# Nanobody edits against a putative phage DNA-packaging protein, round by round

The target is a putative phage DNA-packaging protein from Staphylococcaceae; the sequence may be one domain of it.

Target: MTPDDVRAINEWSKAQYDDARLNVLIEKYIGVAEAYCNHEFSEPYPEGVQLFVAKSIKQFEIEFLSGRSMGSVSYTFKDDVGLTQYLKRYRKMVW

Starting nanobody, numbered straight along the chain: QVQLQESGGGSVQAGGSLTLSCAASGYTDNINLMGWFRQAPGKENEGVAAIRISRGITTYADSVKGRFTISRDNAKDTVYLRMNSLKPEDTAIYYCASVVIYRGSKKVSNYWGQGTQVTVSS

This is the structural model for those sequences.
Amino acid sequence: MTPDDVRAINEWSKAQYDDARLNVLIEKYIGVAEAYCNHEFSEPYPEGVQLFVAKSIKQFEIEFLSGRSMGSVSYTFKDDVGLTQYLKRYRKMVW
Amino acid sequence: QVQLQESGGGSVQAGGSLTLSCAASGYTDNINLMGWFRQAPGKENEGVAAIRISRGITTYADSVKGRFTISRDNAKDTVYLRMNSLKPEDTAIYYCASVVIYRGSKKVSNYWGQGTQVTVSS
């Protein structure tokens, strides 16, 4: 998954935001998806995982991508609503 | 809580090398990602390198590919940034960052170090 994939999903221009920051954020939200789904993903990532990553970056990271914030940020995902709806079909339950 | 402490910054001449370290302490079991960002005077913060802890997957800014290497100590919660072939444009404050994912609470938290200065002179 590339910065241009994130831009395409979010309908951003190809020059929008720094590629290096987007690459770090892609790895961050792949990690969140793996933790939520209880298993690892490999490229090519499922469409729902890519949607989750791109839309999470848009929802939570715009101030960081714009250079307006560097502070610590904490947030919580709800099960199978909002953004995690894109992950529901990939989720493995742990016994 | 996670605390991050950078070390290894300093001054070198162009073409030189430095290795930065970032030690994580506190509740480190759920660290998912560690990485480096940098900010030069009068410029925006930019990503440098990151590593996914469980998978060892790395990413680099194009400007540092082939020159910088991020790695992790297998024994503990420390990451390194080996910087070779340093250029004056690499001069910046380098910040360590971590992402912690708490599965039970579904909470995601970001933590930042205080930064370490790297200065590369001509």
């Amino acid at each position: 998954m590339t910065p241009d994939d994130v831009r395409a999903i979010n309908e951003w221009s190809k020059a929008q935001y720094d590629d290096a920051r987007l690459n770090v954020l892609i790895e961050k939200y792949i990690g969140v998806a793996e933790a939520y789904c209880n298993h690892e993903f490999s490229e090519p990532y499922p469409e729902g995982v890519q949607l989750f990553v791109a839309k999470s970056i848009k929802q939570f990271e715009i101030e960081f991508l714009s250079g307006r914030s560097m502070g610590s940020v904490s947030y919580t995902f709800k099960d199978d609503v909002g953004l995690t709806q894109y992950l529901k079909r990939y989720r493995k339950m742990v016994w | 809580q996670v605390q991050l402490q950078e070390s290894g910054g300093g001054s070198v001449q162009a073409g030189g090398s430095l290795t930065l370290s970032c030690a994580a302490s506190g509740y480190t079991d759920n660290i998912n990602l560690m990485g480096w960002f940098r900010q030069a005077p009068g410029k925006e913060n930019e990503g440098v390198a990151a590593i996914r802890i469980s998978r060892g997957i790395t990413t680099y800014a194009d400007s540092v590919k082939g020159r910088f290497t991020i790695s992790r100590d297998n024994a503990k919660d420390t990451v390194y940034l080996r910087m070779n072939s340093l250029k004056p444009e690499d001069t910046a404050i380098y910040y360590c960052a971590s992402v912690v994912i708490y599965r039970g609470s579904k909470k995601v938290s970001n933590y930042w170090g205080q930064g370490t200065q790297v200065t590369v002179s001509s």

Every structure and every outcome below is a structure prediction model's opinion of the interface, not something measured in a lab.

## Round 1: K106->L

This edit changed a CDR3 lysine to leucine, and predicted binding came out stronger than for the starting design. K106 had formed a salt bridge with the target's D79, but it also sat close to the target's R91, a like charge. Its backbone was paired with that of the target's F77. L106 kept the backbone pairing and gave up the salt bridge, packing instead on the target's V32, A35, Y36 and F77. A likely reason is that a greasy side chain suits this largely nonpolar patch better than a charged one. The edit was kept, so the working design now carried L106.

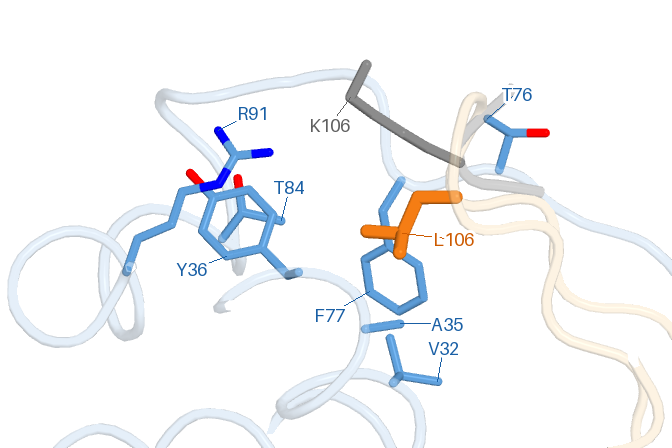
Close-up of K106->L, with the old side chain in gray, the new one in orange and target residues, including V32, A35, Y36 and F77, in blue. The close-ups each come from a single predicted structure, whose polar contacts are dashed; the text counts only contacts that most of the models share.

## Round 2: V108->L

Here a CDR3 valine became leucine, one carbon longer. Predicted binding was much weaker than for the working design, and the edit was dropped. V108 had packed on the target's Y75 and F77, with its backbone hydrogen-bonded to that of Y75. L108 reached the target's K28, V32 and F77 instead, but lost both the packing on Y75 and the backbone pairing. The extra bulk probably doesn't fit without disturbing the way CDR3 lies along this target strand.

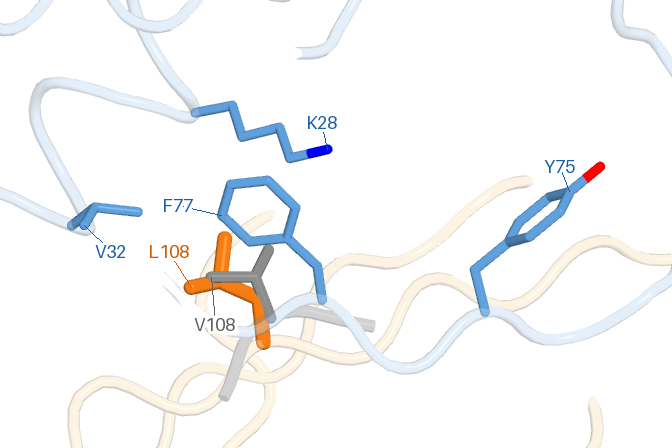
Close-up of V108->L, with the target's K28, V32, Y75 and F77 drawn.

## Round 3: V108->M

The same valine was changed to methionine, a longer and more flexible nonpolar side chain. Again the predicted binding was much weaker, so V108 stayed. The contacts alone would not have suggested this: M108 held the backbone pairing with the target's Y75, still packed on Y75 and F77, and added K28, Y29 and V32. Elsewhere, the binder's R103 lost its hydrogen bond to the backbone of the target's A35. Size is the best guess at a cause, since M108, like L108, is larger than valine, but the contact list doesn't prove it.

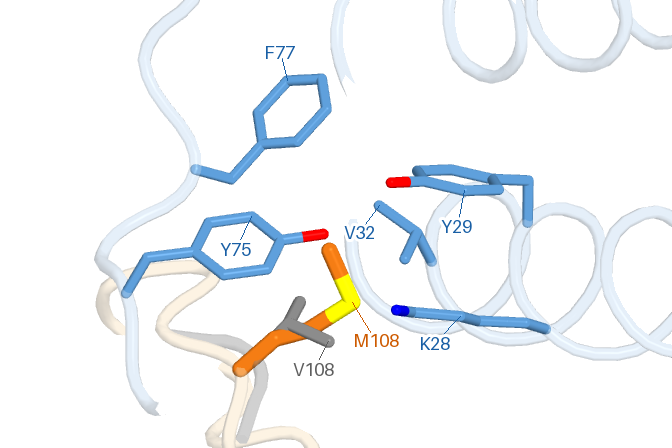
Close-up of V108->M, with the target's K28, Y29, V32, Y75 and F77 drawn.

## Round 4: L33->F

In CDR1, leucine was swapped for phenylalanine. Predicted binding was much weaker, and the working design kept L33. The leucine had packed on the target's K28; F33 packed on K28 and also on V24 and E27, all on the same target helix. Those gains came with losses nearby, as the binder's R52 no longer packed on E27 and its F37 no longer packed on R21. The broader aromatic ring may crowd its neighbors, which would fit a side chain that touches more while the design fares worse.

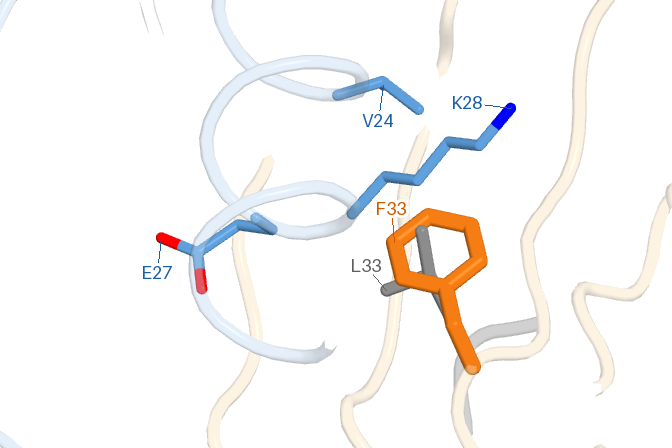
Close-up of L33->F, with the target's V24, E27 and K28 drawn.

## Round 5: A50->P

Alanine at the start of CDR2 was replaced by proline, and predicted binding became much weaker. The edit was not carried forward. Both side chains packed on the target's V24, so the direct contact survived; the only other recorded change was that the binder's F37 stopped packing on the target's R21. Proline restricts the backbone and cannot donate a backbone hydrogen bond, so the harm may lie within the nanobody itself, although the contacts can't confirm that.

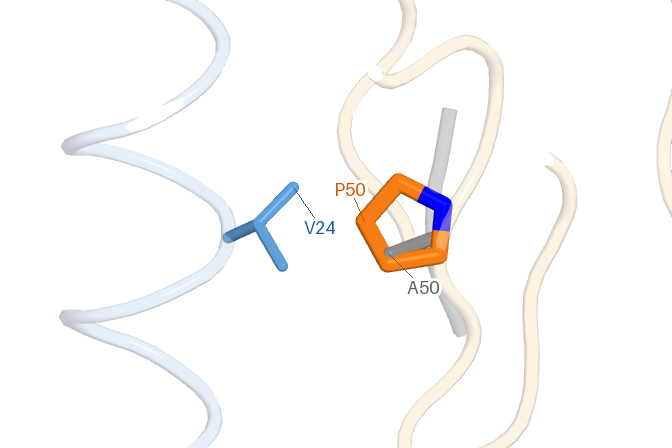
Close-up of A50->P, with the target's V24 drawn.

## Round 6: I57->V

This edit trimmed a CDR2 isoleucine to valine. Predicted binding was essentially unchanged, and the working design stayed as it was. Residue 57 lies at the edge of the interface, with only marginal contact to the target's E27 before and after. Removing one carbon from a nonpolar side chain with so little to do would be expected to matter little.

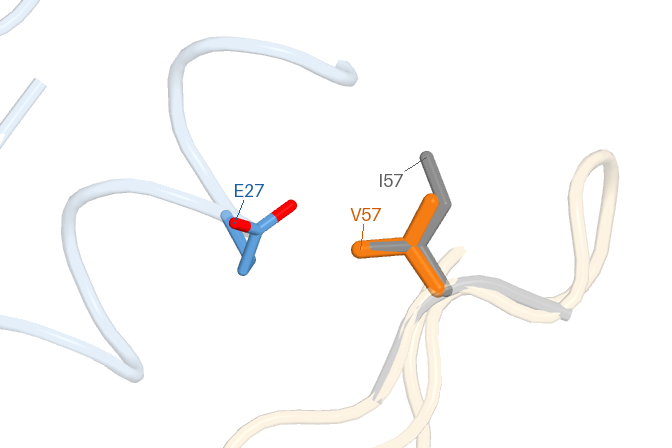
Close-up of I57->V, with the target's E27 drawn.

## Round 7: K107->R

A CDR3 lysine was changed to arginine, with no real difference in predicted binding. The edit was not adopted. K107 had grazed the target's S74, Y75 and T76 without making a firm contact, and R107 did the same. Both side chains are long and positively charged, which probably explains the flat result. The binder's R103 lost its hydrogen bond to the backbone of the target's A35 here, apparently at no noticeable cost.

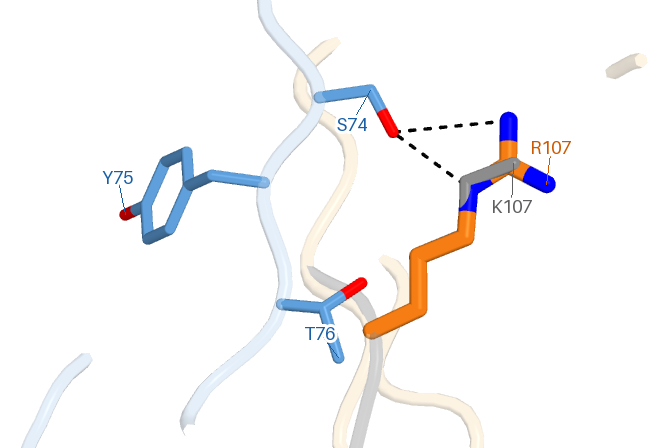
Close-up of K107->R, with the target's S74, Y75 and T76 drawn.

## Round 8: N110->D

Near the end of CDR3, asparagine became aspartate, and predicted binding was stronger than for the working design. N110 had made a hydrogen bond to the target's K28, while its backbone bonded to S72 and V73. D110 kept both backbone links, packed on V73 and turned the K28 contact into a salt bridge. The new negative charge also sits near the target's E61, which is unfavorable in principle, but the attraction to K28 probably outweighs it. The edit was kept, giving a working design with L106 and D110.

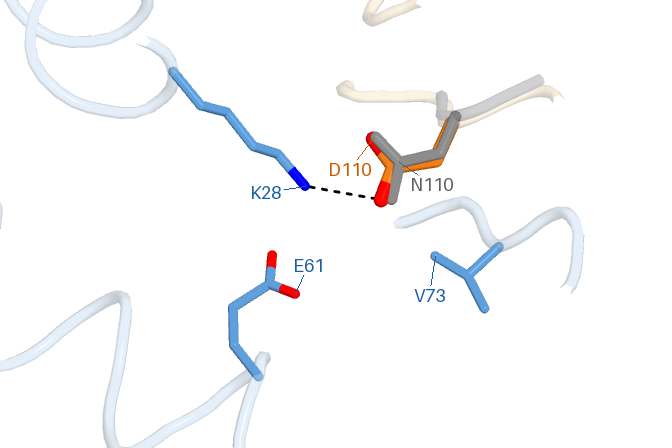
Close-up of N110->D, with the target's K28, E61 and V73 drawn.

## Round 9: R103->P

Arginine in CDR3 was replaced by proline. Predicted binding stayed about level, so R103 was retained. The arginine had packed on the target's A35 and hydrogen-bonded to that residue's backbone, whereas P103 made no steady contact with the target at all. The binder's L106 did pick up packing on A35, which may have made up for part of the loss. The model seems to place little weight on what R103 does here.

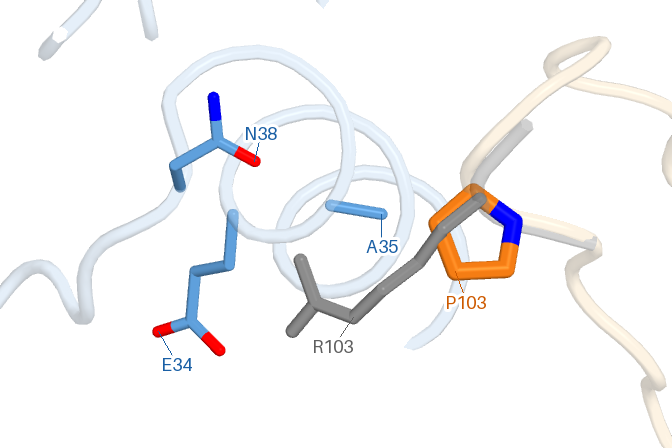
Close-up of R103->P, with the target's E34, A35 and N38 drawn.

## Round 10: S105->T

Serine became threonine, a change of one methyl group in CDR3. It left predicted binding about where it was, and the edit was not carried forward. Residue 105 comes near the target's T76 and F77 but makes only slight contact with them, whichever side chain is present. Both are small and carry a hydroxyl, so a neutral result is unsurprising.

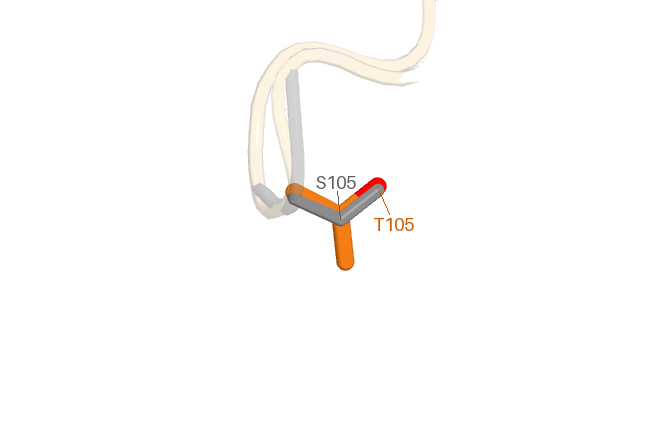
Close-up of S105->T, where no target residue is close enough to be drawn.

## Round 11: V108->Y

Position 108 was tried with tyrosine, a large aromatic residue. Predicted binding was weaker, and valine stayed in place. On paper Y108 did more: it held the packing on the target's V32, Y75 and F77 and the backbone pairing with Y75, then added packing on K28 and Y29, a hydrogen bond to Y29 and a backbone hydrogen bond to S74. Meanwhile the binder's T59 lost its packing on the target's V24. As with L108 and M108, excess size is the plausible explanation, and the added contacts did not rescue the design.

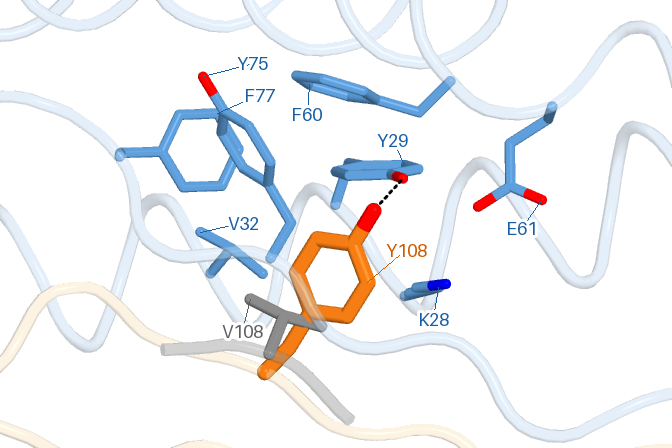
Close-up of V108->Y, with target residues including K28, Y29, V32, Y75 and F77 drawn.

## Round 12: T59->Y

Threonine in CDR2 gave way to tyrosine, and the result was weaker predicted binding. T59 therefore remained. It had packed on the target's V24; Y59 packed on V24 and on N23, one residue earlier on the same helix. The binder's R103 also lost its hydrogen bond to the backbone of A35, but that bond had vanished in round 7 without visible harm. The contacts don't explain the drop, though a much bulkier side chain may simply fit poorly.

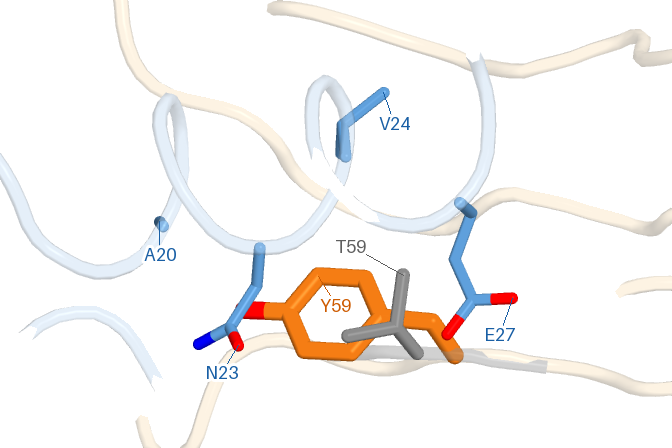
Close-up of T59->Y, with the target's A20, N23, V24 and E27 drawn.

## Round 13: R103->W

Tryptophan was tried where proline had been tested in round 9. This time predicted binding was weaker, and R103 was kept again. W103 retained both the packing on the target's A35 and the hydrogen bond to its backbone, so the listed contacts give no reason. Loss of the positive charge is an unlikely culprit, because proline removed it too and came out level. The bulk of the tryptophan is a better candidate.

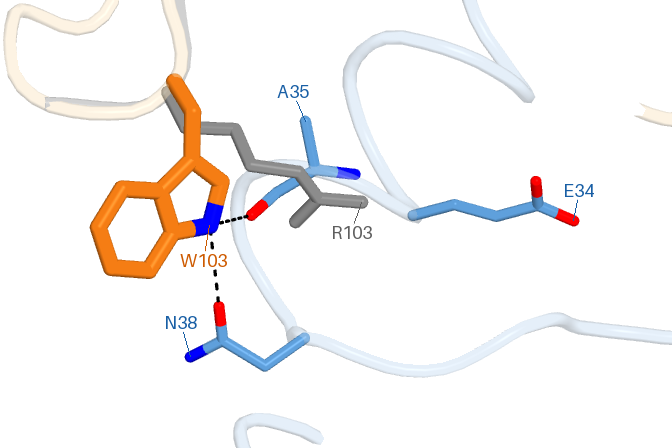
Close-up of R103->W, with the target's E34, A35 and N38 drawn.

## Round 14: D110->L

The aspartate gained in round 8 was changed to leucine, which left predicted binding much weaker. D110 was kept. The salt bridge with the target's K28 disappeared, along with the backbone hydrogen bond to S72 and the packing on V73; only the backbone pairing with V73 remained. Leucine also removed the like-charge contact with E61, but that brought no net benefit. A nonpolar side chain cannot answer the lysine's charge, which probably accounts for much of the loss.

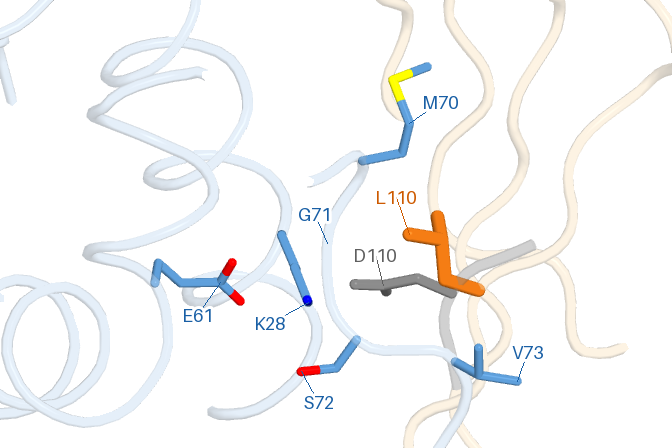
Close-up of D110->L, with target residues including K28, E61, S72 and V73 drawn.

## Round 15: V99->I

In CDR3, valine was extended to isoleucine. Predicted binding was weaker, and the edit was dropped. Both side chains packed on the target's K28, but with I99 in place the binder's L33 no longer packed on that lysine. One extra carbon may be enough to crowd this shared spot, though the evidence is thin.

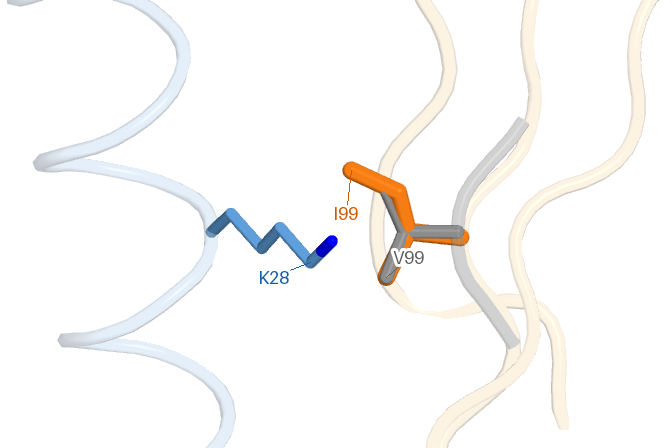
Close-up of V99->I, with the target's K28 drawn.

## Round 16: V108->I

Isoleucine was the smallest enlargement tried at position 108, and it too gave weaker predicted binding. V108 stayed. I108 reproduced the valine's own contacts: packing on the target's V32, Y75 and F77, plus the backbone pairing with Y75. The changes were elsewhere, where the binder's W112 lost its packing on the target's G71 and its side-chain hydrogen bond moved from the backbone of G71 to that of M70. Even a small increase in size seems unwelcome here.

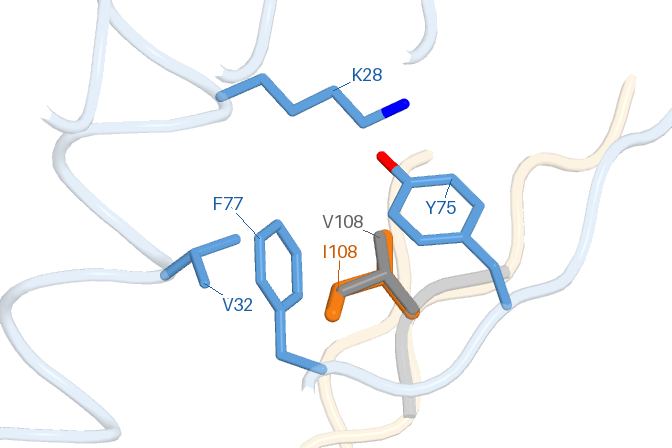
Close-up of V108->I, with the target's K28, V32, Y75 and F77 drawn.

## Round 17: D110->M

Methionine replaced aspartate at position 110, and predicted binding was much weaker. The working design kept D110. As with L110, the salt bridge to the target's K28, the backbone hydrogen bond to S72 and the packing on V73 were all lost, leaving the backbone pairing with V73. The binder's L106 regained packing on the target's A35, but that did not compensate. The shared feature of the two replacements is the missing negative charge opposite K28.

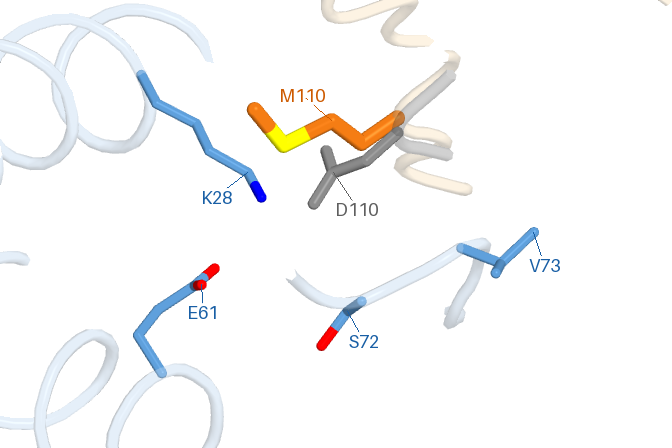
Close-up of D110->M, with the target's K28, E61, S72 and V73 drawn.

## Round 18: Y111->V

Tyrosine at the end of CDR3 was cut down to valine. Predicted binding was weaker, so Y111 was retained. Neither side chain had more than marginal contact with the target's S72, and no other contact changed. The contacts therefore don't explain the result; the tyrosine's ring or hydroxyl may matter within the nanobody instead.

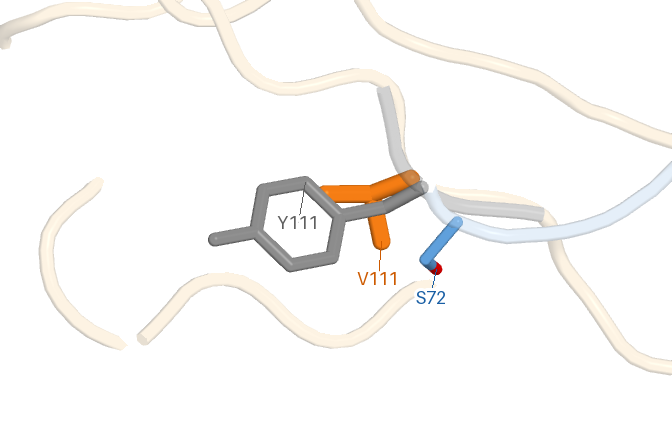
Close-up of Y111->V, with the target's S72 drawn.

## Round 19: I101->G

A CDR3 isoleucine was reduced to glycine, and predicted binding was much weaker. The working design stayed unchanged. I101 had packed on the target's G31 and V32, while G101 made no steady contact. The loop around it shifted as well: R103 lost both its contacts with the target's A35, and L106 lost its backbone pairing with F77. New hydrogen bonds from the binder's R52 and G104 did not offset this. Losing the nonpolar side chain, and perhaps gaining glycine's flexibility, fits the drop.

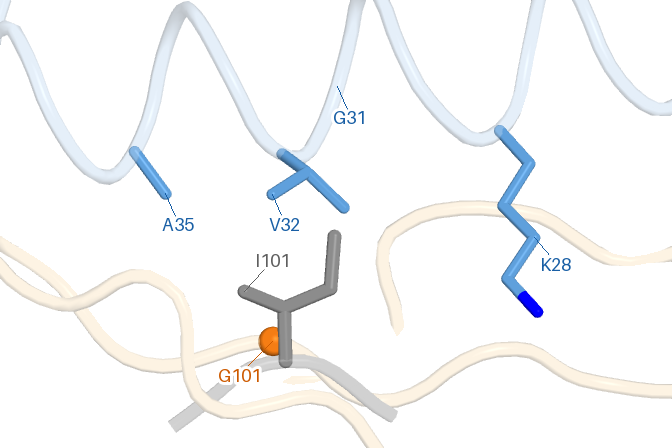
Close-up of I101->G, with the target's K28, G31, V32 and A35 drawn.

## The best design and what this target wants

The best design overall was the one from round 8, carrying K106->L and N110->D. Its predicted binding is stronger than the starting design's, and its interface is modelled with moderate confidence.

Final nanobody: QVQLQESGGGSVQAGGSLTLSCAASGYTDNINLMGWFRQAPGKENEGVAAIRISRGITTYADSVKGRFTISRDNAKDTVYLRMNSLKPEDTAIYYCASVVIYRGSLKVSDYWGQGTQVTVSS

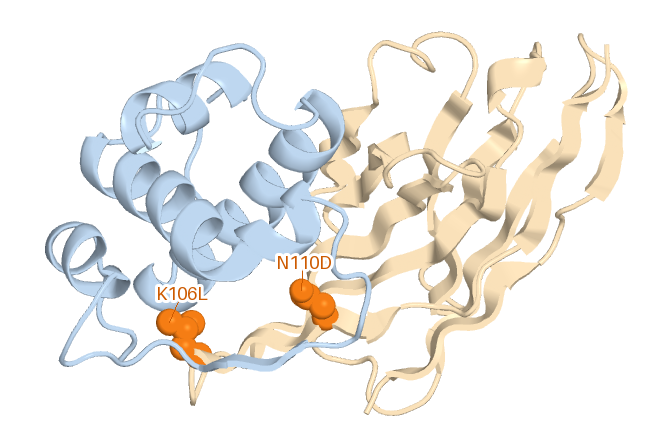
The whole final complex, with the target in pale blue, the binder in pale orange and the side chains that differ from the start shown as orange spheres.

The predictions favor a CDR3 that lies along the target's 73 to 77 stretch and matches each neighbor in kind. Position 110 wants a negative charge facing the target's K28: aspartate beat asparagine, while leucine and methionine fared badly. Position 106 favors a nonpolar side chain against V32, Y36 and F77, judging by leucine's gain over lysine. Position 101 needs a nonpolar side chain on G31 and V32, although only glycine was tried against isoleucine.

Fit matters as much as contact. Position 108 favors valine, and all four larger replacements were predicted to be weaker, even those that touched more of the target. Compact residues also did best at 99 and 59, and leucine beat phenylalanine at 33, each on the strength of one comparison. Proline is best avoided at 50, and Y111 is best left alone, for reasons the contacts don't reveal.

Position 103 tolerated proline but not tryptophan, so its contacts look dispensable while its space does not. Conservative swaps at 57, 105 and 107 changed little. The binder's R52 and R55, which form salt bridges with the target's acidic E27, E34 and E40, and its F37 and W112, which pack on F64, were never varied. They look worth keeping, but that rests on the modelled contacts alone.